# Tuning a nanobody against ribosomal protein uL24

Our target is the bacterial large ribosomal subunit protein uL24.

Target sequence: MHIKRNDQVVVISGDDKGKRGRVLKVFPARQRVIVEGVNFIKRHTRPSQKNQQGGIIEKEAPIHVSNVMLISPGHDAPTRVSTKVLEGDDKQSRRRVRYSKKFDEIIPSGE

Starting nanobody, numbered sequentially along the chain: EVQLVESGGGLVQAGGSLRLSCVASGITIGDSELAWYRQPPGNERDWVATIFRGLTWYADSVKGRFTVSRDNAKNTLYLQMNSLEPEDTATYYCWDDDRDIWGQGTLVTVSS

This is the structural model for those sequences.
Amino acid sequence: MHIKRNDQVVVISGDDKGKRGRVLKVFPARQRVIVEGVNFIKRHTRPSQKNQQGGIIEKEAPIHVSNVMLISPGHDAPTRVSTKVLEGDDKQSRRRVRYSKKFDEIIPSGE
Amino acid sequence: EVQLVESGGGLVQAGGSLRLSCVASGITIGDSELAWYRQPPGNERDWVATIFRGLTWYADSVKGRFTVSRDNAKNTLYLQMNSLEPEDTATYYCWDDDRDIWGQGTLVTVSS
Repeated sequence: MHIKRNDQVVVISGDDKGKRGRVLKVFPARQRVIVEGVNFIKRHTRPSQKNQQGGIIEKEAPIHVSNVMLISPGHDAPTRVSTKVLEGDDKQSRRRVRYSKKFDEIIPSGE
Repeated sequence: EVQLVESGGGLVQAGGSLRLSCVASGITIGDSELAWYRQPPGNERDWVATIFRGLTWYADSVKGRFTVSRDNAKNTLYLQMNSLEPEDTATYYCWDDDRDIWGQGTLVTVSS
């Protein structure tokens, strides 16, 4: 999964198509992400000491990564990404980065 | 044979308008992610605009002046260029990202 927390993404299908937001959480095993401002669902809250009345709140729910594309920070536009291995003269300098073929750029870590 | 062919380039005065076309043959462009790029004389090829599934994106230098669109019935991608500036002088290319296919380019020259 090439989407990481703090990436900017755009929704490319479904009811939220065209919306963009920051990735708040990733679920690699299920290929899902939570995107700020996207895929709100209603949740019932039970009465508690903090909120004695309870009620219904809205919160972002996970969406499948196939419904989003990463937004290139350098171009502010969507791109597909692949893994590229950066090599030095020595294998200890090898590292794996996310690469946009479309823009010929390395996508920085979203941390 | 699959080809993308750009047309509509030419000489235009600053402040003018021009519409570029990119006609696909041998394929149906459908819902493909399509883009326009440009290469100014002596410089690298720069991204201009993208259209994908009815969504559009533009480079900052062309926002508000350029509009990308497609006509699937004519299998054609368009770039409407308004308020042209001399800095827009370049060879313009269309690109089908899904198939990694480029057109041969059409030259746009904007005179002051």

Nothing here is measured in a lab: every structure and every outcome is a computer prediction.

## Trial 1: E33D

Probably, E33D in CDR1 leaves the binder holding the target more tightly, according to the prediction. Aspartate keeps glutamate's salt bridges with the target's R80 and K102, while binder R53 gains a hydrogen bond to the backbone of target I12. The shorter acid may let the neighboring loop settle differently, though that is only an inference. This design becomes the parent sequence.

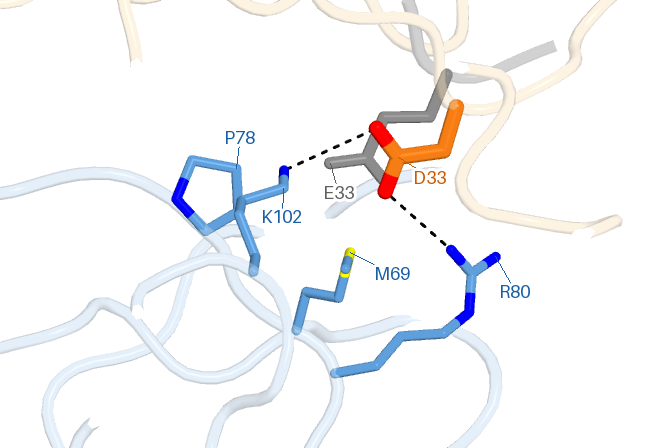
E33D near target M69, P78, R80 and K102, with the old side chain gray, the new one orange and target residues blue. These views use one predicted model apiece and draw its polar contacts as dashes; the text follows the consensus of the predictions, so the two can differ.

## Trial 2: D33H

Put simply, D33H is predicted to make this binder stick much less tightly. Histidine touches target M69 and hydrogen-bonds to K102, but the salt bridges are gone. A mostly neutral ring seems a poor substitute for an acid between positive side chains. We keep D33.

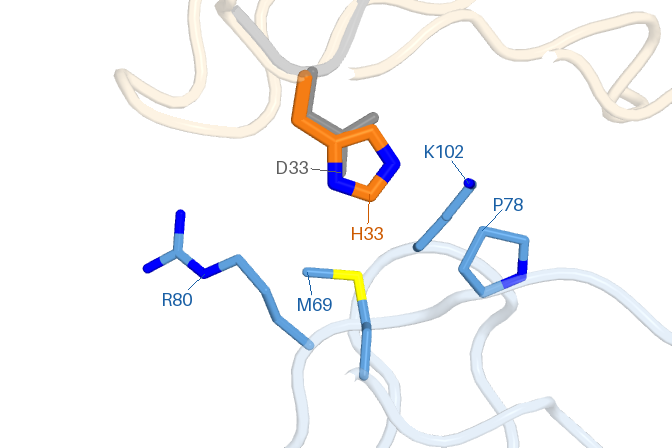
D33H with target M69, P78, R80 and K102.

## Trial 3: D97G

Our annotation for D97G, in CDR3, is affinity-enhancing, as computed. That may surprise you, because aspartate forms a salt bridge with target R80 and glycine makes no lasting contact. Elsewhere, binder W47 regains its starting contact with target H75. Perhaps R80 is already well served by the binder's D33 and D98, and glycine relieves crowded charge or frees the loop. The parent sequence now carries E33D and D97G.

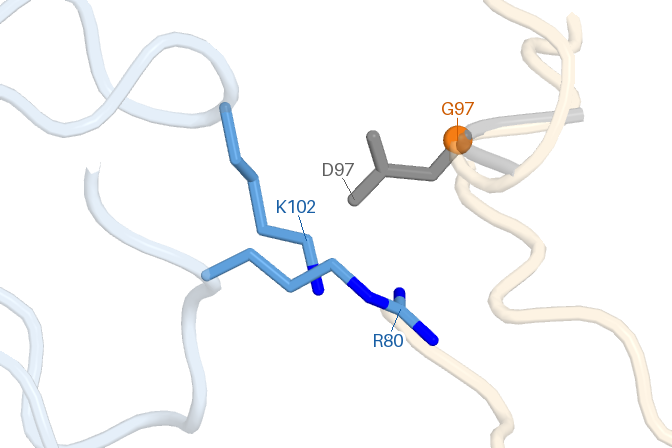
D97G with target R80 and K102.

## Trial 4: T50Q

The way I see it, T50Q in CDR2 is a large predicted loss for binding. Like threonine, glutamine hydrogen-bonds to target K102, and it also leans against that lysine. The contacts alone don't explain the loss, though space may be tight here. T50 stays.

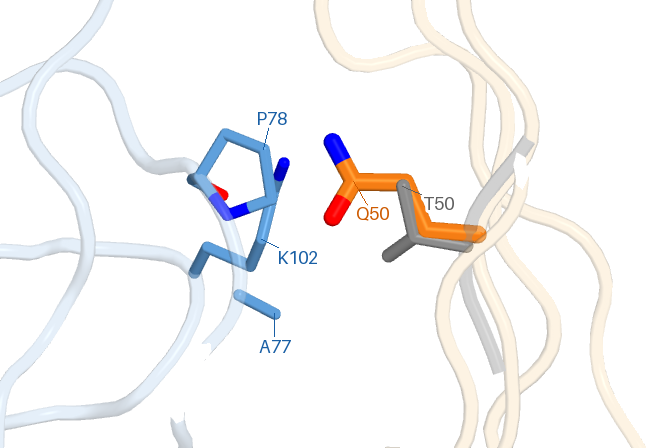
T50Q with target A77, P78 and K102.

## Trial 5: L55Y

L55Y, also in CDR2, probably leaves modelled binding far weaker. Leucine rests against the target's K17 and G18, whereas the tyrosine variant has no reliable placement on the target. A glycine lets a side chain come close to the backbone, and a large ring may not fit that spot. We keep leucine.

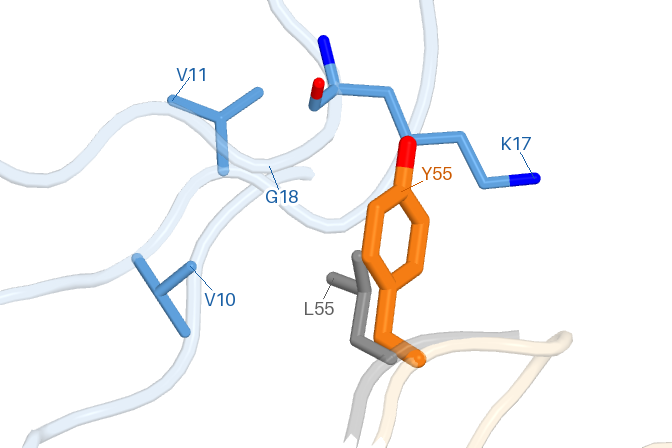
L55Y with target V10, V11, K17 and G18.

## Trial 6: L55V

Put simply, L55V is expected to loosen the binder's grip greatly too. Valine is hydrophobic, but it is shorter and branches nearer the backbone, so it may fail to reach target K17 and G18. Again the complex is too uncertain to inspect. With larger and smaller residues both faring badly, I infer that shape matters, and L55 remains.

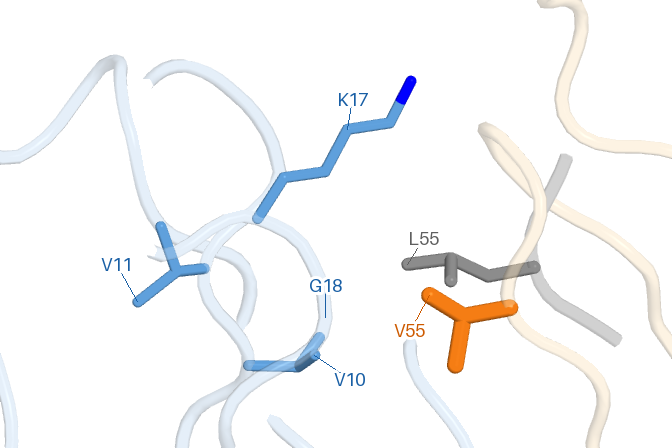
L55V with target V10, V11, K17 and G18.

## Trial 7: T50F

The computed annotation for T50F is strongly affinity-reducing. Phenylalanine cannot supply threonine's hydrogen bond to target K102, and no dependable binding arrangement emerges. Since glutamine keeps that bond and still does poorly, extra size is the likelier common problem. The parent sequence is unchanged.

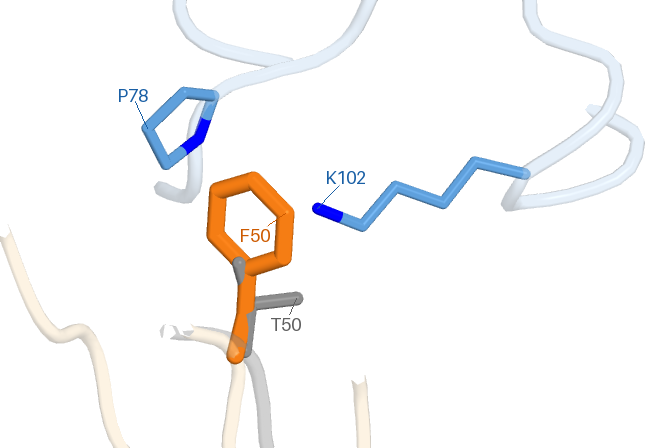
T50F with target P78 and K102.

## Trial 8: W57L

As I read the prediction, W57L in CDR2 is a major loss for binding. Tryptophan lies across the target's V10, A77 and P78, a nonpolar patch suited to a broad ring. Leucine presumably covers too little of it, although the variant's position is too uncertain to tell. W57 stays.

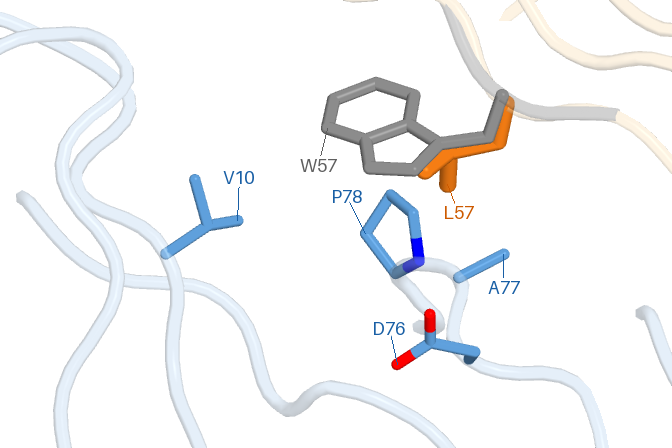
W57L laid onto the parent's pose, with target V10, D76, A77 and P78.

## Trial 9: D100Y

In all likelihood, D100Y in CDR3 leaves the binder with a much weaker predicted hold. Aspartate nestles against target K101 and pairs with its charge. Tyrosine adds bulk and removes the acid, and either could be why no convincing complex appears. We keep D100.

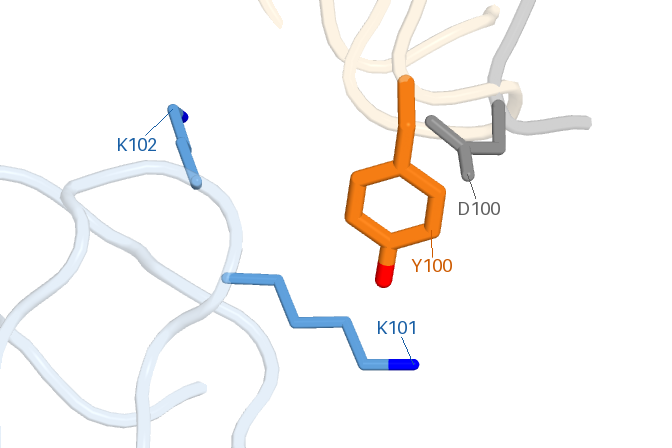
D100Y with target K101 and K102.

## Trial 10: F52E

In plain terms, F52E in CDR2 makes the modelled binder stick far less tightly. Glutamate still touches target I12 and M69, as phenylalanine does, and adds a salt bridge with R80. But binder W47 loses target H75, and binder R53 loses its hydrogen bond to the I12 backbone. Placing a charge against greasy residues probably costs more than the bridge repays, so F52 remains.

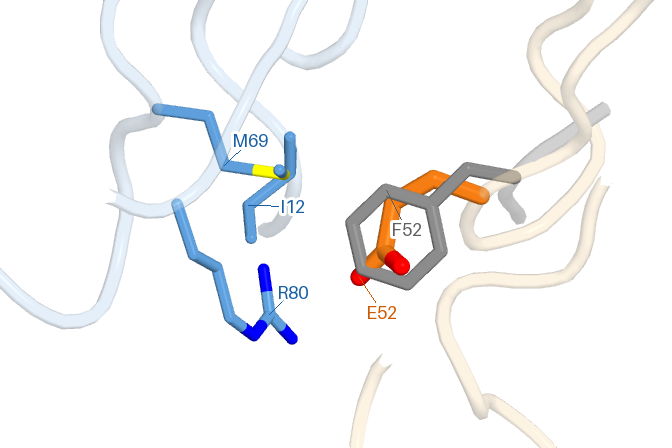
F52E with target I12, M69 and R80.

## Trial 11: R53F

For R53F, next door in CDR2, the predicted annotation is affinity-reducing. Phenylalanine preserves the packing against target I12 and the hydrogen bond from its own backbone to K17. It loses arginine's hydrogen bond to the I12 backbone, and binder W47 slips off target H75. A side chain that can both pack and donate a hydrogen bond seems preferable, and we keep R53.

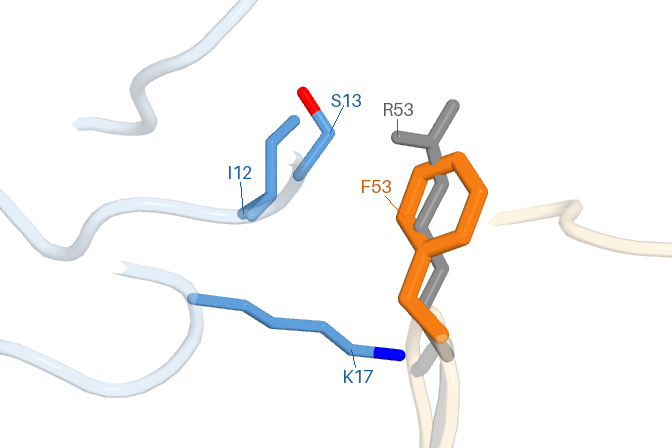
R53F with target I12, S13 and K17.

## Trial 12: D98W

To my eye, D98W in CDR3 is a loss for computed binding. The salt bridge with target R80 gives way to tryptophan lying against that arginine, while binder T50 picks up packing with target K102. The added contact apparently cannot make up for the missing charge. D98 stays.

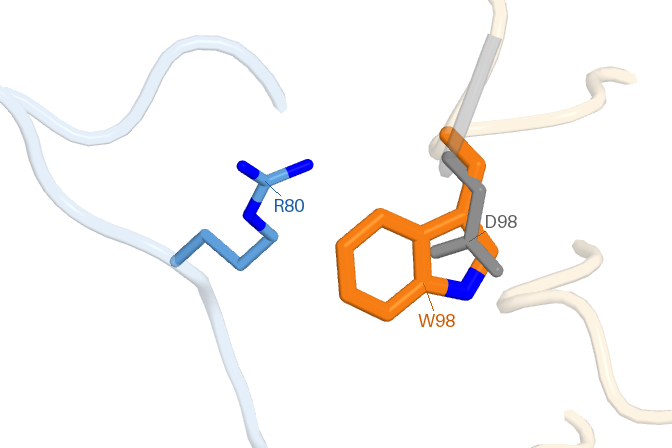
D98W with target R80.

## Trial 13: D33Y

D33Y probably leaves the binder attached much less tightly, the prediction says. Tyrosine cannot reproduce aspartate's salt bridges with target R80 and K102, and the variant finds no trustworthy docking position. Like histidine, it suggests that a ring cannot stand in for the acid. We retain D33.

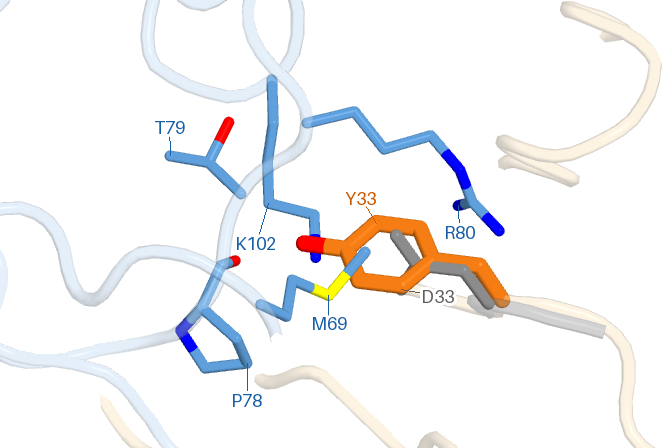
D33Y laid onto the parent's pose, with target M69, P78, T79, R80 and K102.

## Trial 14: F52W

Simply put, F52W is predicted to make this binder far less sticky toward the target. Tryptophan stays aromatic, yet phenylalanine's fit against target I12 and M69 gives way to an unresolved arrangement. Taken with glutamate, this suggests a site that wants a nonpolar side chain of limited size. F52 stays.

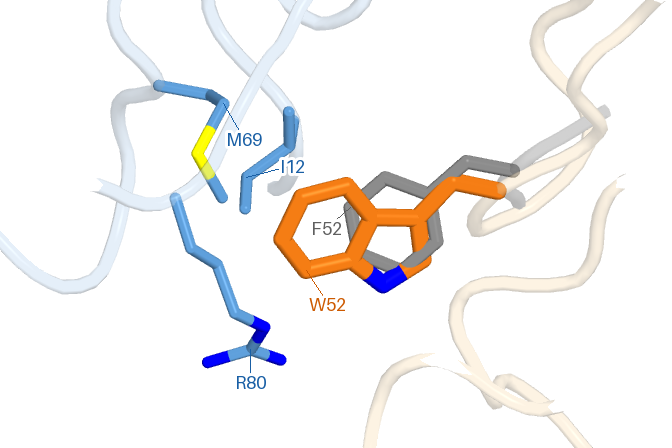
F52W with target I12, M69 and R80.

## Trial 15: D98P

The annotation for D98P is sharply affinity-reducing, again as a prediction. Proline removes the acid that pairs with target R80, and the binder can no longer be placed with confidence. It also restricts the backbone, which may explain why it fares worse than tryptophan. The parent sequence stands.

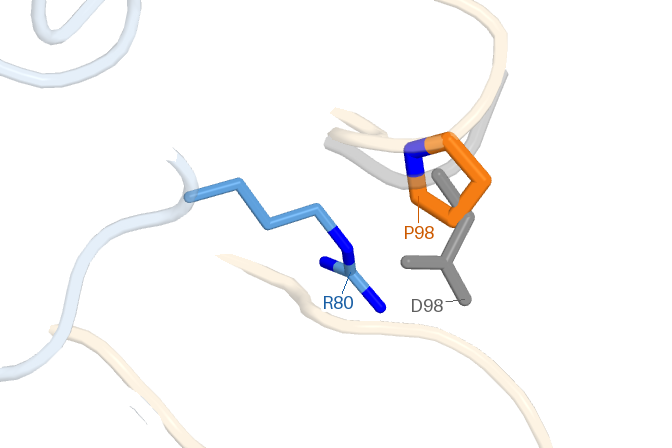
D98P laid onto the parent's pose, with target R80.

## Trial 16: D98N

The way I see it, D98N is a loss for predicted binding. Asparagine is nearly aspartate's shape but neutral, and the salt bridge with target R80 becomes a hydrogen bond. This is our cleanest hint that the charge itself matters here, so we keep D98.

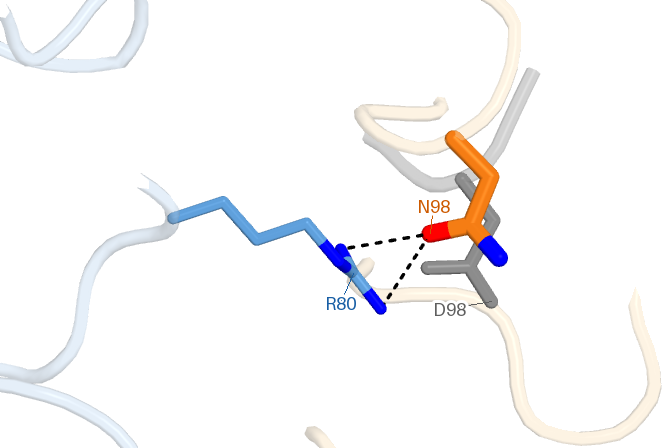
D98N with target R80.

## Trial 17: D33E

Probably, D33E leaves the binder holding on about as tightly as before, by the prediction. Either acid forms salt bridges with target R80 and K102. This reverses the replacement in trial 1, now with G97 present, so aspartate's earlier edge is uncertain or depends on its surroundings. D33 stays in the parent sequence.

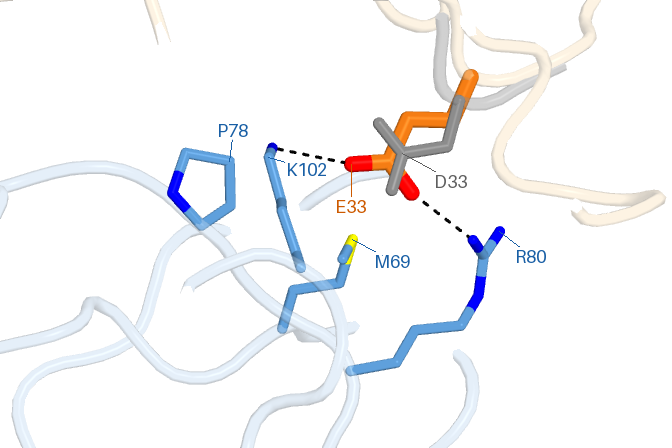
D33E with target M69, P78, R80 and K102.

## The design we carry away

The best design overall combines E33D and D97G. Its predicted binding is far better than the starting nanobody's, although confidence in the modelled interface is only moderate.

Final sequence: EVQLVESGGGLVQAGGSLRLSCVASGITIGDSDLAWYRQPPGNERDWVATIFRGLTWYADSVKGRFTVSRDNAKNTLYLQMNSLEPEDTATYYCWDGDRDIWGQGTLVTVSS

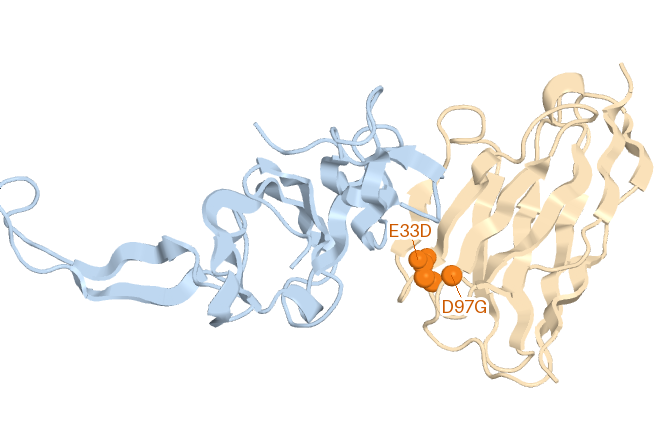
The whole final complex, with the target pale blue, the binder pale orange and side chains that differ from the start as orange spheres.

## What uL24 wants from a binder

The predictions favor well-placed acids facing the target's positive side chains: aspartate or glutamate at binder position 33 for R80 and K102, D98 for R80, and D100 for K101. Not every salt bridge earns its place, since glycine does better than aspartate at binder position 97.

They also favor closely fitted packing in CDR2, with F52 on target I12 and M69, L55 on K17 and G18, and W57 across V10, A77 and P78. Small, polar T50 suits target K102, and R53 offers both packing and a hydrogen bond at I12. The binder's Y37 and W95 meet target K102, and its W47 meets H75, A77 and F103, but these positions remain untested.

On this computed evidence, avoid neutralizing binder positions 33, 98 or 100, enlarging 50 or 52, resizing 55 or shrinking 57. Avoid an acid at 52 as well, and keep a hydrogen-bond donor at 53.